# Designing a minibinder for a Planctomycetota carbohydrate-binding domain-containing protein

A phenylalanine on one strand of the target, a carbohydrate-binding domain-containing protein from Planctomycetota, meets both a strand and a helix of the 70-residue starting binder.

Target sequence: MPLVNPASVFNLRFPCSWKERLWPPAESHLDKACYLPRLAGITDVPDILEIAVGWNEAGLGVRAKVEGLSGSRWCQPTKPEDSDGLHLWIATRPTGESHRAGRFCQRLALLPTGGGKSADKPVAVAAQIPRTSEEASSLPPDAVFIEAVNSSTGWQIEAFLTAPALPGWDPEESPRLGFFAATIDRRLGKIPAFAPPEFPWESDPTTWAELQLIR

Starting binder: GVWPVYVDGILVEVNVDSSDKKMAAIALRFVRRLLERSKREHEQGLKVGDIDEINRLLAAVRELEREVAQ

Backbone model:
Amino acid sequence: MPLVNPASVFNLRFPCSWKERLWPPAESHLDKACYLPRLAGITDVPDILEIAVGWNEAGLGVRAKVEGLSGSRWCQPTKPEDSDGLHLWIATRPTGESHRAGRFCQRLALLPTGGGKSADKPVAVAAQIPRTSEEASSLPPDAVFIEAVNSSTGWQIEAFLTAPALPGWDPEESPRLGFFAATIDRRLGKIPAFAPPEFPWESDPTTWAELQLIR
Amino acid sequence: GVWPVYVDGILVEVNVDSSDKKMAAIALRFVRRLLERSKREHEQGLKVGDIDEINRLLAAVRELEREVAQ
């Protein structure tokens, strides 16, 4: 019995506002309207992530706060796919038709600690997207600016993802981003923000949300 | 198709297109739960939107859920 397998599409579409200043955090123009809806109750996953986004010509600003954690973070920059923190999947040329990540897709692990000589600084690391033929490569110097505040029950991260961190960044020509976020925590596992946990959000860009870059 | 839903004052468009019955059921349940949340927020005076349109969309998504469950 033949099975027809047309392209499956499931994504959410959010507005993402232009902001003149997105770095440093003390000067950031991210405001209440930049926060994305909290959908954990819809998908029956832990409701621990608060996340805001904004864009300008230089890149994408992200502010995230996670609460309700226990124990210590496990943050190993040499094993970014398994490390605790905020994981982002971004497509600068979202097509809605390819179920495999390609050259315009990037996964970033934003670790609230584990960086620096004493493993006590936040760090951003390119991470591998499953089922892609392209290996993650090291980020260029200064590709991502990141700050974090840590506590026993959670963390805050503010980051500015510059164009060098996002291959194909061109908001004039492509004013839409594929965008997915998940929290990884060694005790709670992998917690998707914008899709049912049954969906293949780690590897399939057709299940990522879409940021509509608006002014 | 595309399902327009207000959540937390934000218009969230959900695009669902799947021939896989299991994935379609999961996606339709997600849409229904978003609409139910939107309806509760509207009844509490917290959100904008048209309650009659929310109820029409709820009826539509519930019918699709029943069809997929067959």
């Amino acid at each position: 019995m033949p099975l027809v397998n047309p392209a499956s599409v499931f994504n959410l579409r959010f507005p993402c506002s232009w902001k003149e200043r997105l770095w440093p955090p003390a000067e950031s123009h991210l405001d209440k309207a930049c926060y994305l809806p909290r959908l954990a109750g819809i998908t029956d996953v832990p409701d621990i992530l608060e996340i805001a986004v904004g864009w300008n010509e230089a890149g994408l600003g992200v502010r995230a706060k996670v609460e309700g954690l226990s124990g210590s973070r496990w943050c190993q920059p040499t094993k970014p796919e398994d490390s605790d923190g905020l994981h982002l999947w971004i497509a600068t040329r979202p097509t809605g038709e390819s179920h495999r990540a390609g050259r315009f897709c990037q996964r970033l692990a934003l670790l609230p600690t584990g960086g620096g000589k004493s493993a006590d600084k936040p760090v951003a690391v390119a991470a591998q997207i499953p089922r892609t033929s392209e290996e993650a490569s090291s980020l260029p110097p200064d590709a991502v600016f990141i700050e974090a505040v840590n506590s026993s029950t959670g963390w805050q991260i503010e980051a500015f993802l510059t164009a060098p961190a996002l291959p194909g960044w061109d908001p004039e020509e492509s004013p839409r981003l594929g965008f997915f976020a998940a929290t990884i925590d060694r005790r709670l596992g992998k917690i998707p923000a914008f899709a049912p946990p049954e969906f293949p959000w780690e590897s399939d860009p057709t299940t990522w949300a879409e940021l509509q870059l608006i002014r | 198709g595309v399902w327009p839903v207000y959540v937390d004052g934000i218009l969230v468009e959900v695009n669902v297109d799947s021939s896989d019955k299991k994935m379609a059921a999961i996606a339709l349940r997600f849409v229904r739960r978003l609409l139910e949340r939107s309806k509760r927020e509207h009844e509490q005076g917290l959100k904008v939107g048209d309650i009659d349109e929310i109820n029409r969309l709820l009826a539509a998504v519930r019918e699709l859920e029943r069809e997929v469950a067959q």

That phenylalanine is target F10. The binder's second strand pairs with target V9 to R13, while its first helix lies across target F10, I42 and the loop from P196 to F199. All structures and binding effects here are computed predictions, not measurements. Each trial makes replacements in the reference, the best binder so far.

1. Would you expect D to H at position 8, M to Y at 23, I to M at 26 and R to W at 33 to loosen the binder's hold? Binder D8 grazes target P37 and R38, M23 and I26 rest against target F199, and R33 forms a salt bridge with target D44. Result: Yes, the predicted hold loosens greatly. No reliable pose emerges, so contacts cannot show which replacement is responsible.

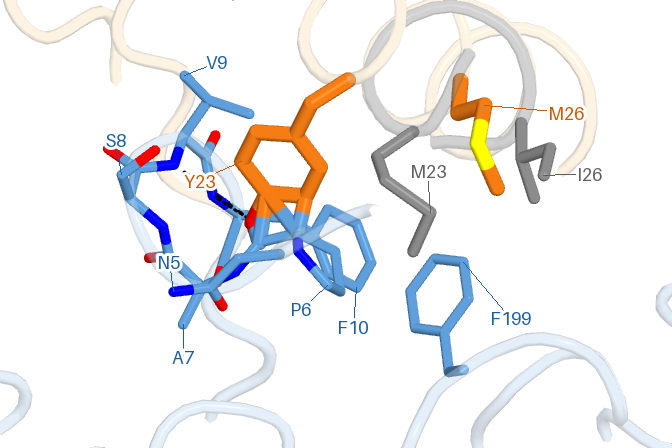
M to Y at 23 and I to M at 26 near target F10 and F199, with old side chains gray, new ones orange and target residues blue. These views use one predicted model apiece and draw its polar contacts as dashes; the discussion ignores those that don't recur across predictions.

2. Could V to W at position 7, where the first strand touches target P37, weaken the interaction? Result: Yes, it is predicted to weaken. The tryptophan finds no lasting partner, the pose shifts, and binder E13 loses its backbone hydrogen bond to target R13. The bulky ring probably disturbs the strand pairing.

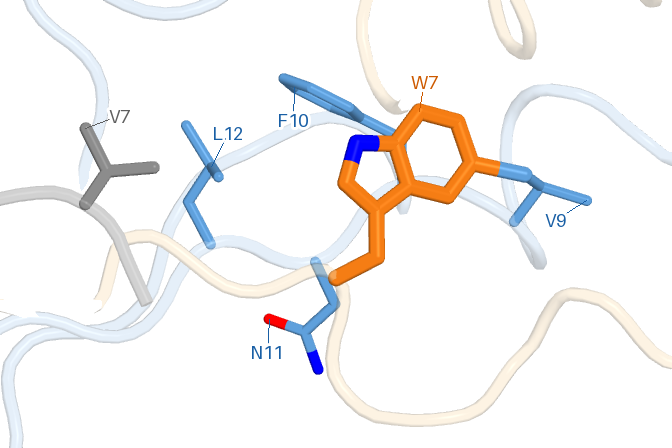
V to W at 7 with target V9 to L12, the old binder overlaid on the new pose.

3. Does combining L to V at position 11, N to E at 15, L to K at 34 and R to F at 37 favour binding or disfavour it? Binder L11 skims target R13, N15 pairs with target N11, and L34 and R37 flank target I42. Result: It strongly disfavours predicted binding, leaving no dependable pose. A charge beside hydrophobic target I42 may contribute, but no replacement is isolated.

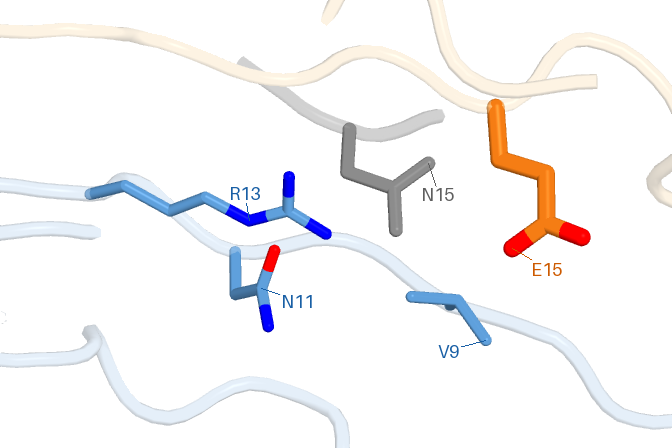
N to E at 15 with target V9, N11 and R13, the variant overlaid on the earlier pose.

4. Would you expect S to P at position 19, a loop residue that brushes target N5, to loosen the hold? Result: No, the modelled hold tightens, and this becomes the reference. The proline sits against target P6 and the strands change register: binder L11, E13 and N15 now pair with target R13, N11 and V9. Proline may stiffen the loop in a shape suited to this pairing.

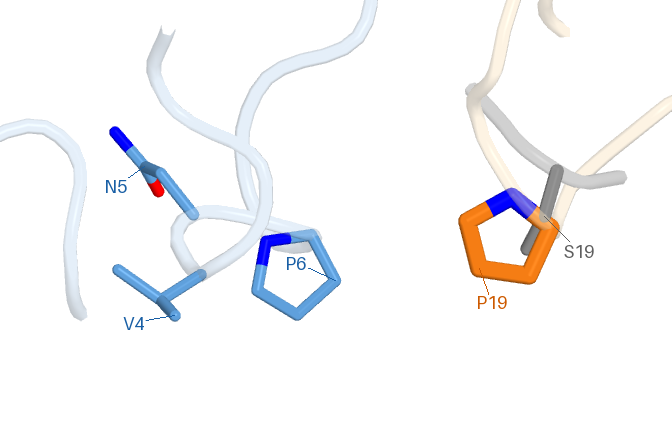
S to P at 19 beside target V4, N5 and P6.

5. Could E to D at position 13, N to E at 15, I to L at 26 and F to G at 30 weaken the interaction? Binder E13 and N15 pair with the target strand, I26 meets the target's F199 loop, and F30 nestles among target F10, L12, L39 and I42. Result: Yes, the computed interaction is far weaker. Positions 13, 15 and 30 keep only glancing contact. An emptied hydrophobic pocket and lost strand pairing are both plausible causes.

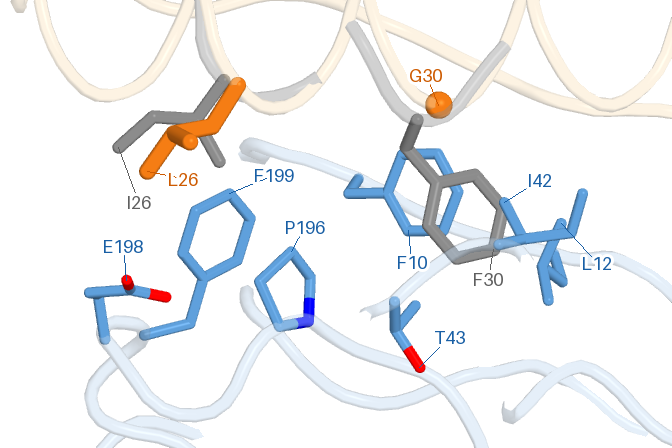
F to G at 30 and I to L at 26 among target F10, L12, I42 and F199.

6. Does N to H at position 15 with R to K at 33 favour binding or disfavour it? Binder N15 hydrogen-bonds to target S8 and V9, while R33 engages target D44 and the backbone of target I42. Result: It heavily disfavours predicted binding. The histidine keeps backbone pairing in a shifted pose, but the lysine loses both polar links. Positive charge alone may not substitute for arginine's branched hydrogen-bonding group, though either replacement could be responsible.

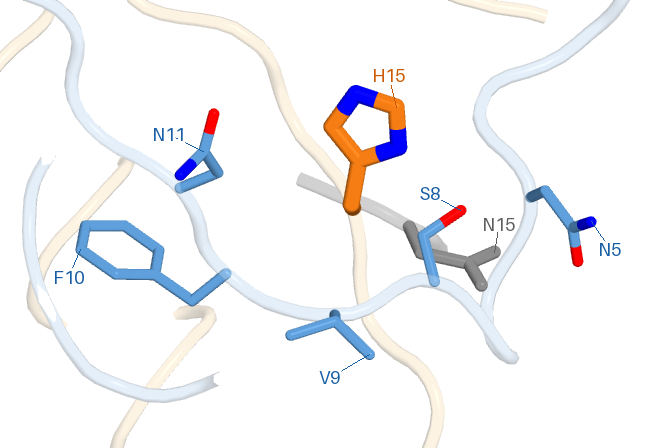
N to H at 15 beside target S8, V9 and F10.

7. Would you expect G to I at position 1, N to F at 15, P to Y at 19 and D to Y at 20 to loosen the hold? Binder N15 pairs with target V9 and P19 touches target P6; the other two lack stable contacts. Result: Yes, the predicted hold loosens sharply. None of the new residues settles on the target, and binder L11 and E13 lose their backbone bonds, suggesting that the strand peels away.

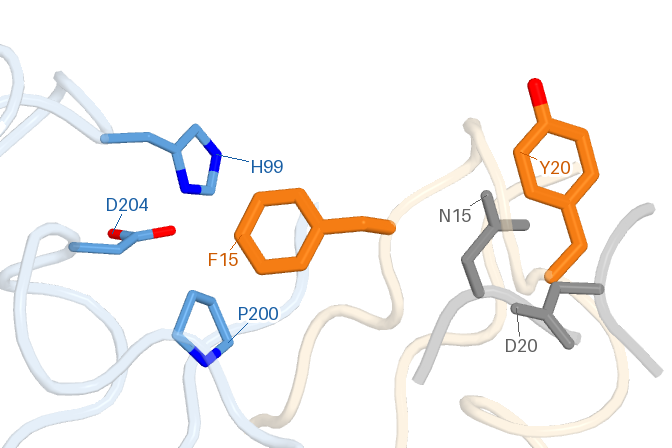
N to F at 15 and D to Y at 20 with target H99, P200 and D204, the old binder overlaid on the new pose.

8. Could V to I at position 2, a first-strand residue without a regular target partner, weaken the interaction? Result: Unlikely; it is predicted to stay similar, and the reference stands. Isoleucine also finds no partner, so its extra carbon probably matters little.

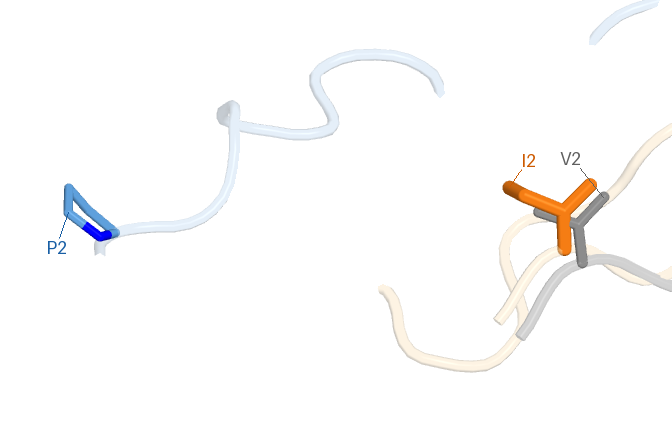
V to I at 2 with target P2.

9. Does R to Y at position 37 favour binding or disfavour it? This helix arginine lies against target I42 and hydrogen-bonds to the backbone of target R38. Result: It disfavours predicted binding. Both contacts vanish, probably because a rigid ring cannot match arginine's flexible reach.

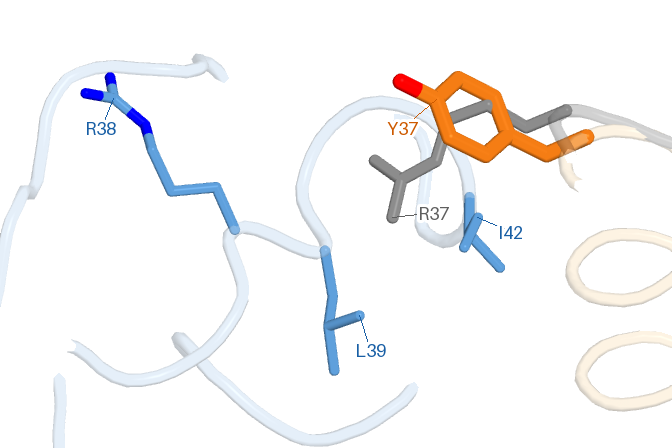
R to Y at 37 near target R38, L39 and I42.

10. Would you expect E to T at position 13 and A to V at 24 to loosen the hold? Binder E13 pairs with target N11 and forms a salt bridge with target R13; binder A24 grazes target V9. Result: No, the computed hold tightens, and both replacements enter the reference. Threonine keeps the backbone bond and trades the salt bridge for packing against target L3 and V4, while valine adds little contact. Threonine's preference for strands may help, but neither replacement is tested alone.

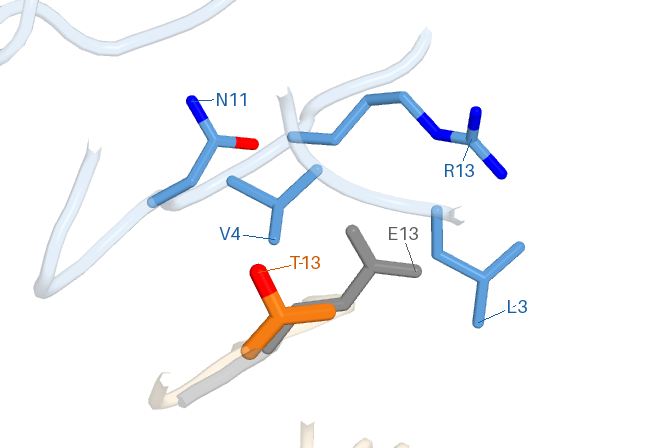
E to T at 13 among target L3, V4, N11 and R13.

11. Could I to L at position 10, I to V at 26, R to E at 33 and L to S at 34 weaken the interaction? Binder I10 touches target F14 and P37, I26 meets the target's F199 loop, and R33 and L34 cover target I42. Result: Yes, a large weakening is predicted. Positions 10 and 26 still pack, but 33 and 34 nearly release target I42. The salt bridge to target D44 disappears, and glutamate may repel that acid.

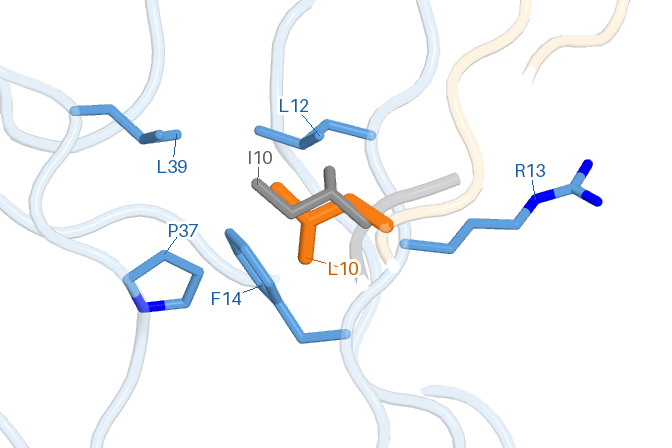
I to L at 10 near target L12, F14 and P37.

12. Does N to M at position 15 with R to Y at 33 favour binding or disfavour it? Binder N15 pairs with target V9, and R33 holds target I42 and D44. Result: It disfavours modelled binding. Methionine keeps the pairing and reaches target P6, while tyrosine only leans on target I42. Losing arginine's polar bonds is again a likely, though unisolated, cost.

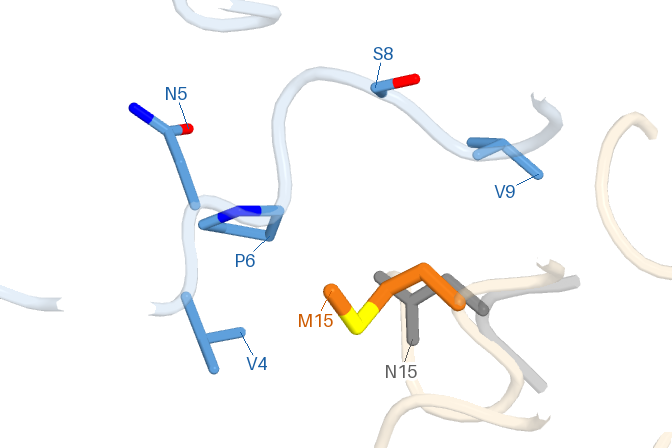
N to M at 15 beside target P6, S8 and V9.

13. Would you expect A to I at position 27 and F to Y at 30 to loosen the hold? Both helix residues touch target F10, and binder F30 also reaches target L12, L39, I42 and T43. Result: Yes, the predicted hold is much looser. Isoleucine adds contacts with target V9 and F199, but the ring at 30 loses target F10, L12 and L39. The added bulk may crowd it out of the pocket.

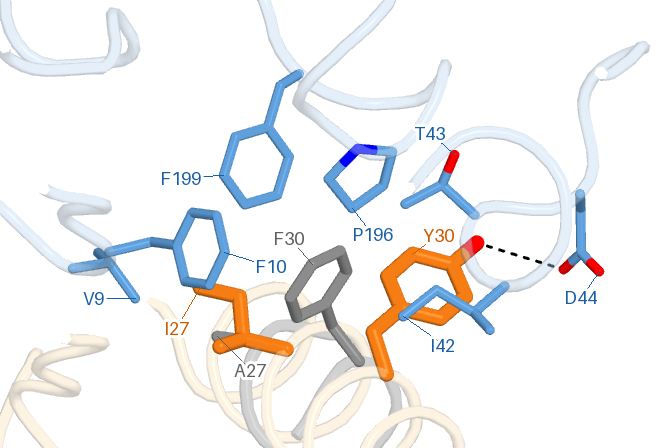
A to I at 27 and F to Y at 30 among target F10, I42, P196 and F199.

14. Could I to R at position 26, R to E at 29, L to D at 57 and E to Q at 63 weaken the interaction? Binder I26 lies against target P196, E198 and F199, and binder R29 forms a salt bridge with target E198. Positions 57 and 63, on the second helix, have no lasting target contact. Result: Unlikely; the interaction is predicted to strengthen, and all four enter the reference. Binder R26 keeps the packing and takes over the salt bridge, while the other three stay off the target. That double role may explain the gain, though it is not tested separately.

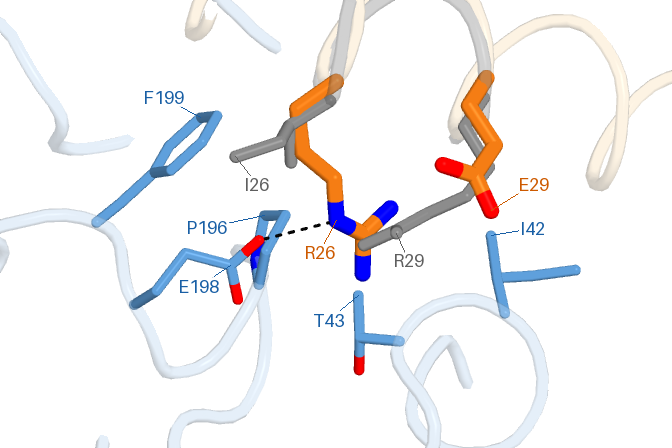
I to R at 26 and R to E at 29 near target P196, E198 and F199.

15. Does F to Y at position 30 alone, in the pocket lined by target F10, L12 and L39, favour binding or disfavour it? Result: Neither, the prediction suggests, and the reference stands. Tyrosine keeps target F10 and L12, loses L39 and gains A195 and P196. This points to binder I27, or its combination with tyrosine, as the difficulty in trial 13, although the reference has since changed.

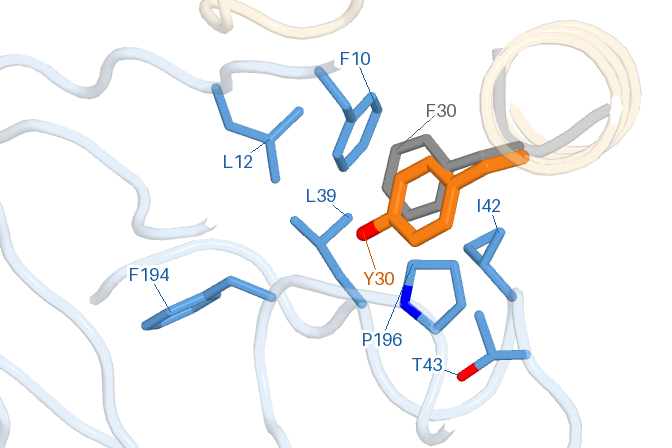
F to Y at 30 among target F10, L12, L39, I42 and P196.

The best design comes from trial 14 and is predicted to bind far better than the start. It carries T13, P19, V24, R26, E29, D57 and Q63.

Final binder: GVWPVYVDGILVTVNVDSPDKKMVARALEFVRRLLERSKREHEQGLKVGDIDEINRDLAAVRQLEREVAQ

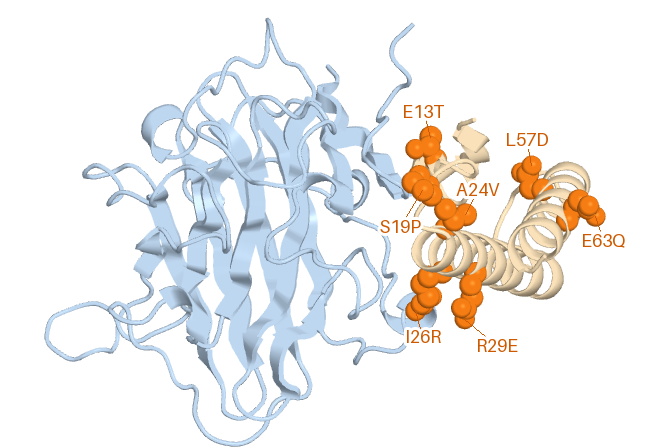
The final complex, with the target pale blue, the binder pale orange and side chains that differ from the start as orange spheres.

The predictions favour a binder strand whose positions 11, 13 and 15 pair with target R13, N11 and V9, supported by hydrophobic side chains at 10 and 12 and a loop proline at 19. On the helix, they favour phenylalanine or tyrosine at 30 against target F10 and L12, probably with a small neighbour at 27. Arginines that both pack and make polar bonds appear to suit the rim: 26 at target E198, 33 at target I42 and D44, and 37 at the backbone of target R38, though only 37 is tested alone.

The predictions argue directly against tryptophan at 7 and tyrosine at 37. Less certainly, because the replacements come in groups, they argue against emptying position 30, enlarging 27, giving up arginine at 33, making 34 polar, or loading position 15 and the following loop with aromatic rings.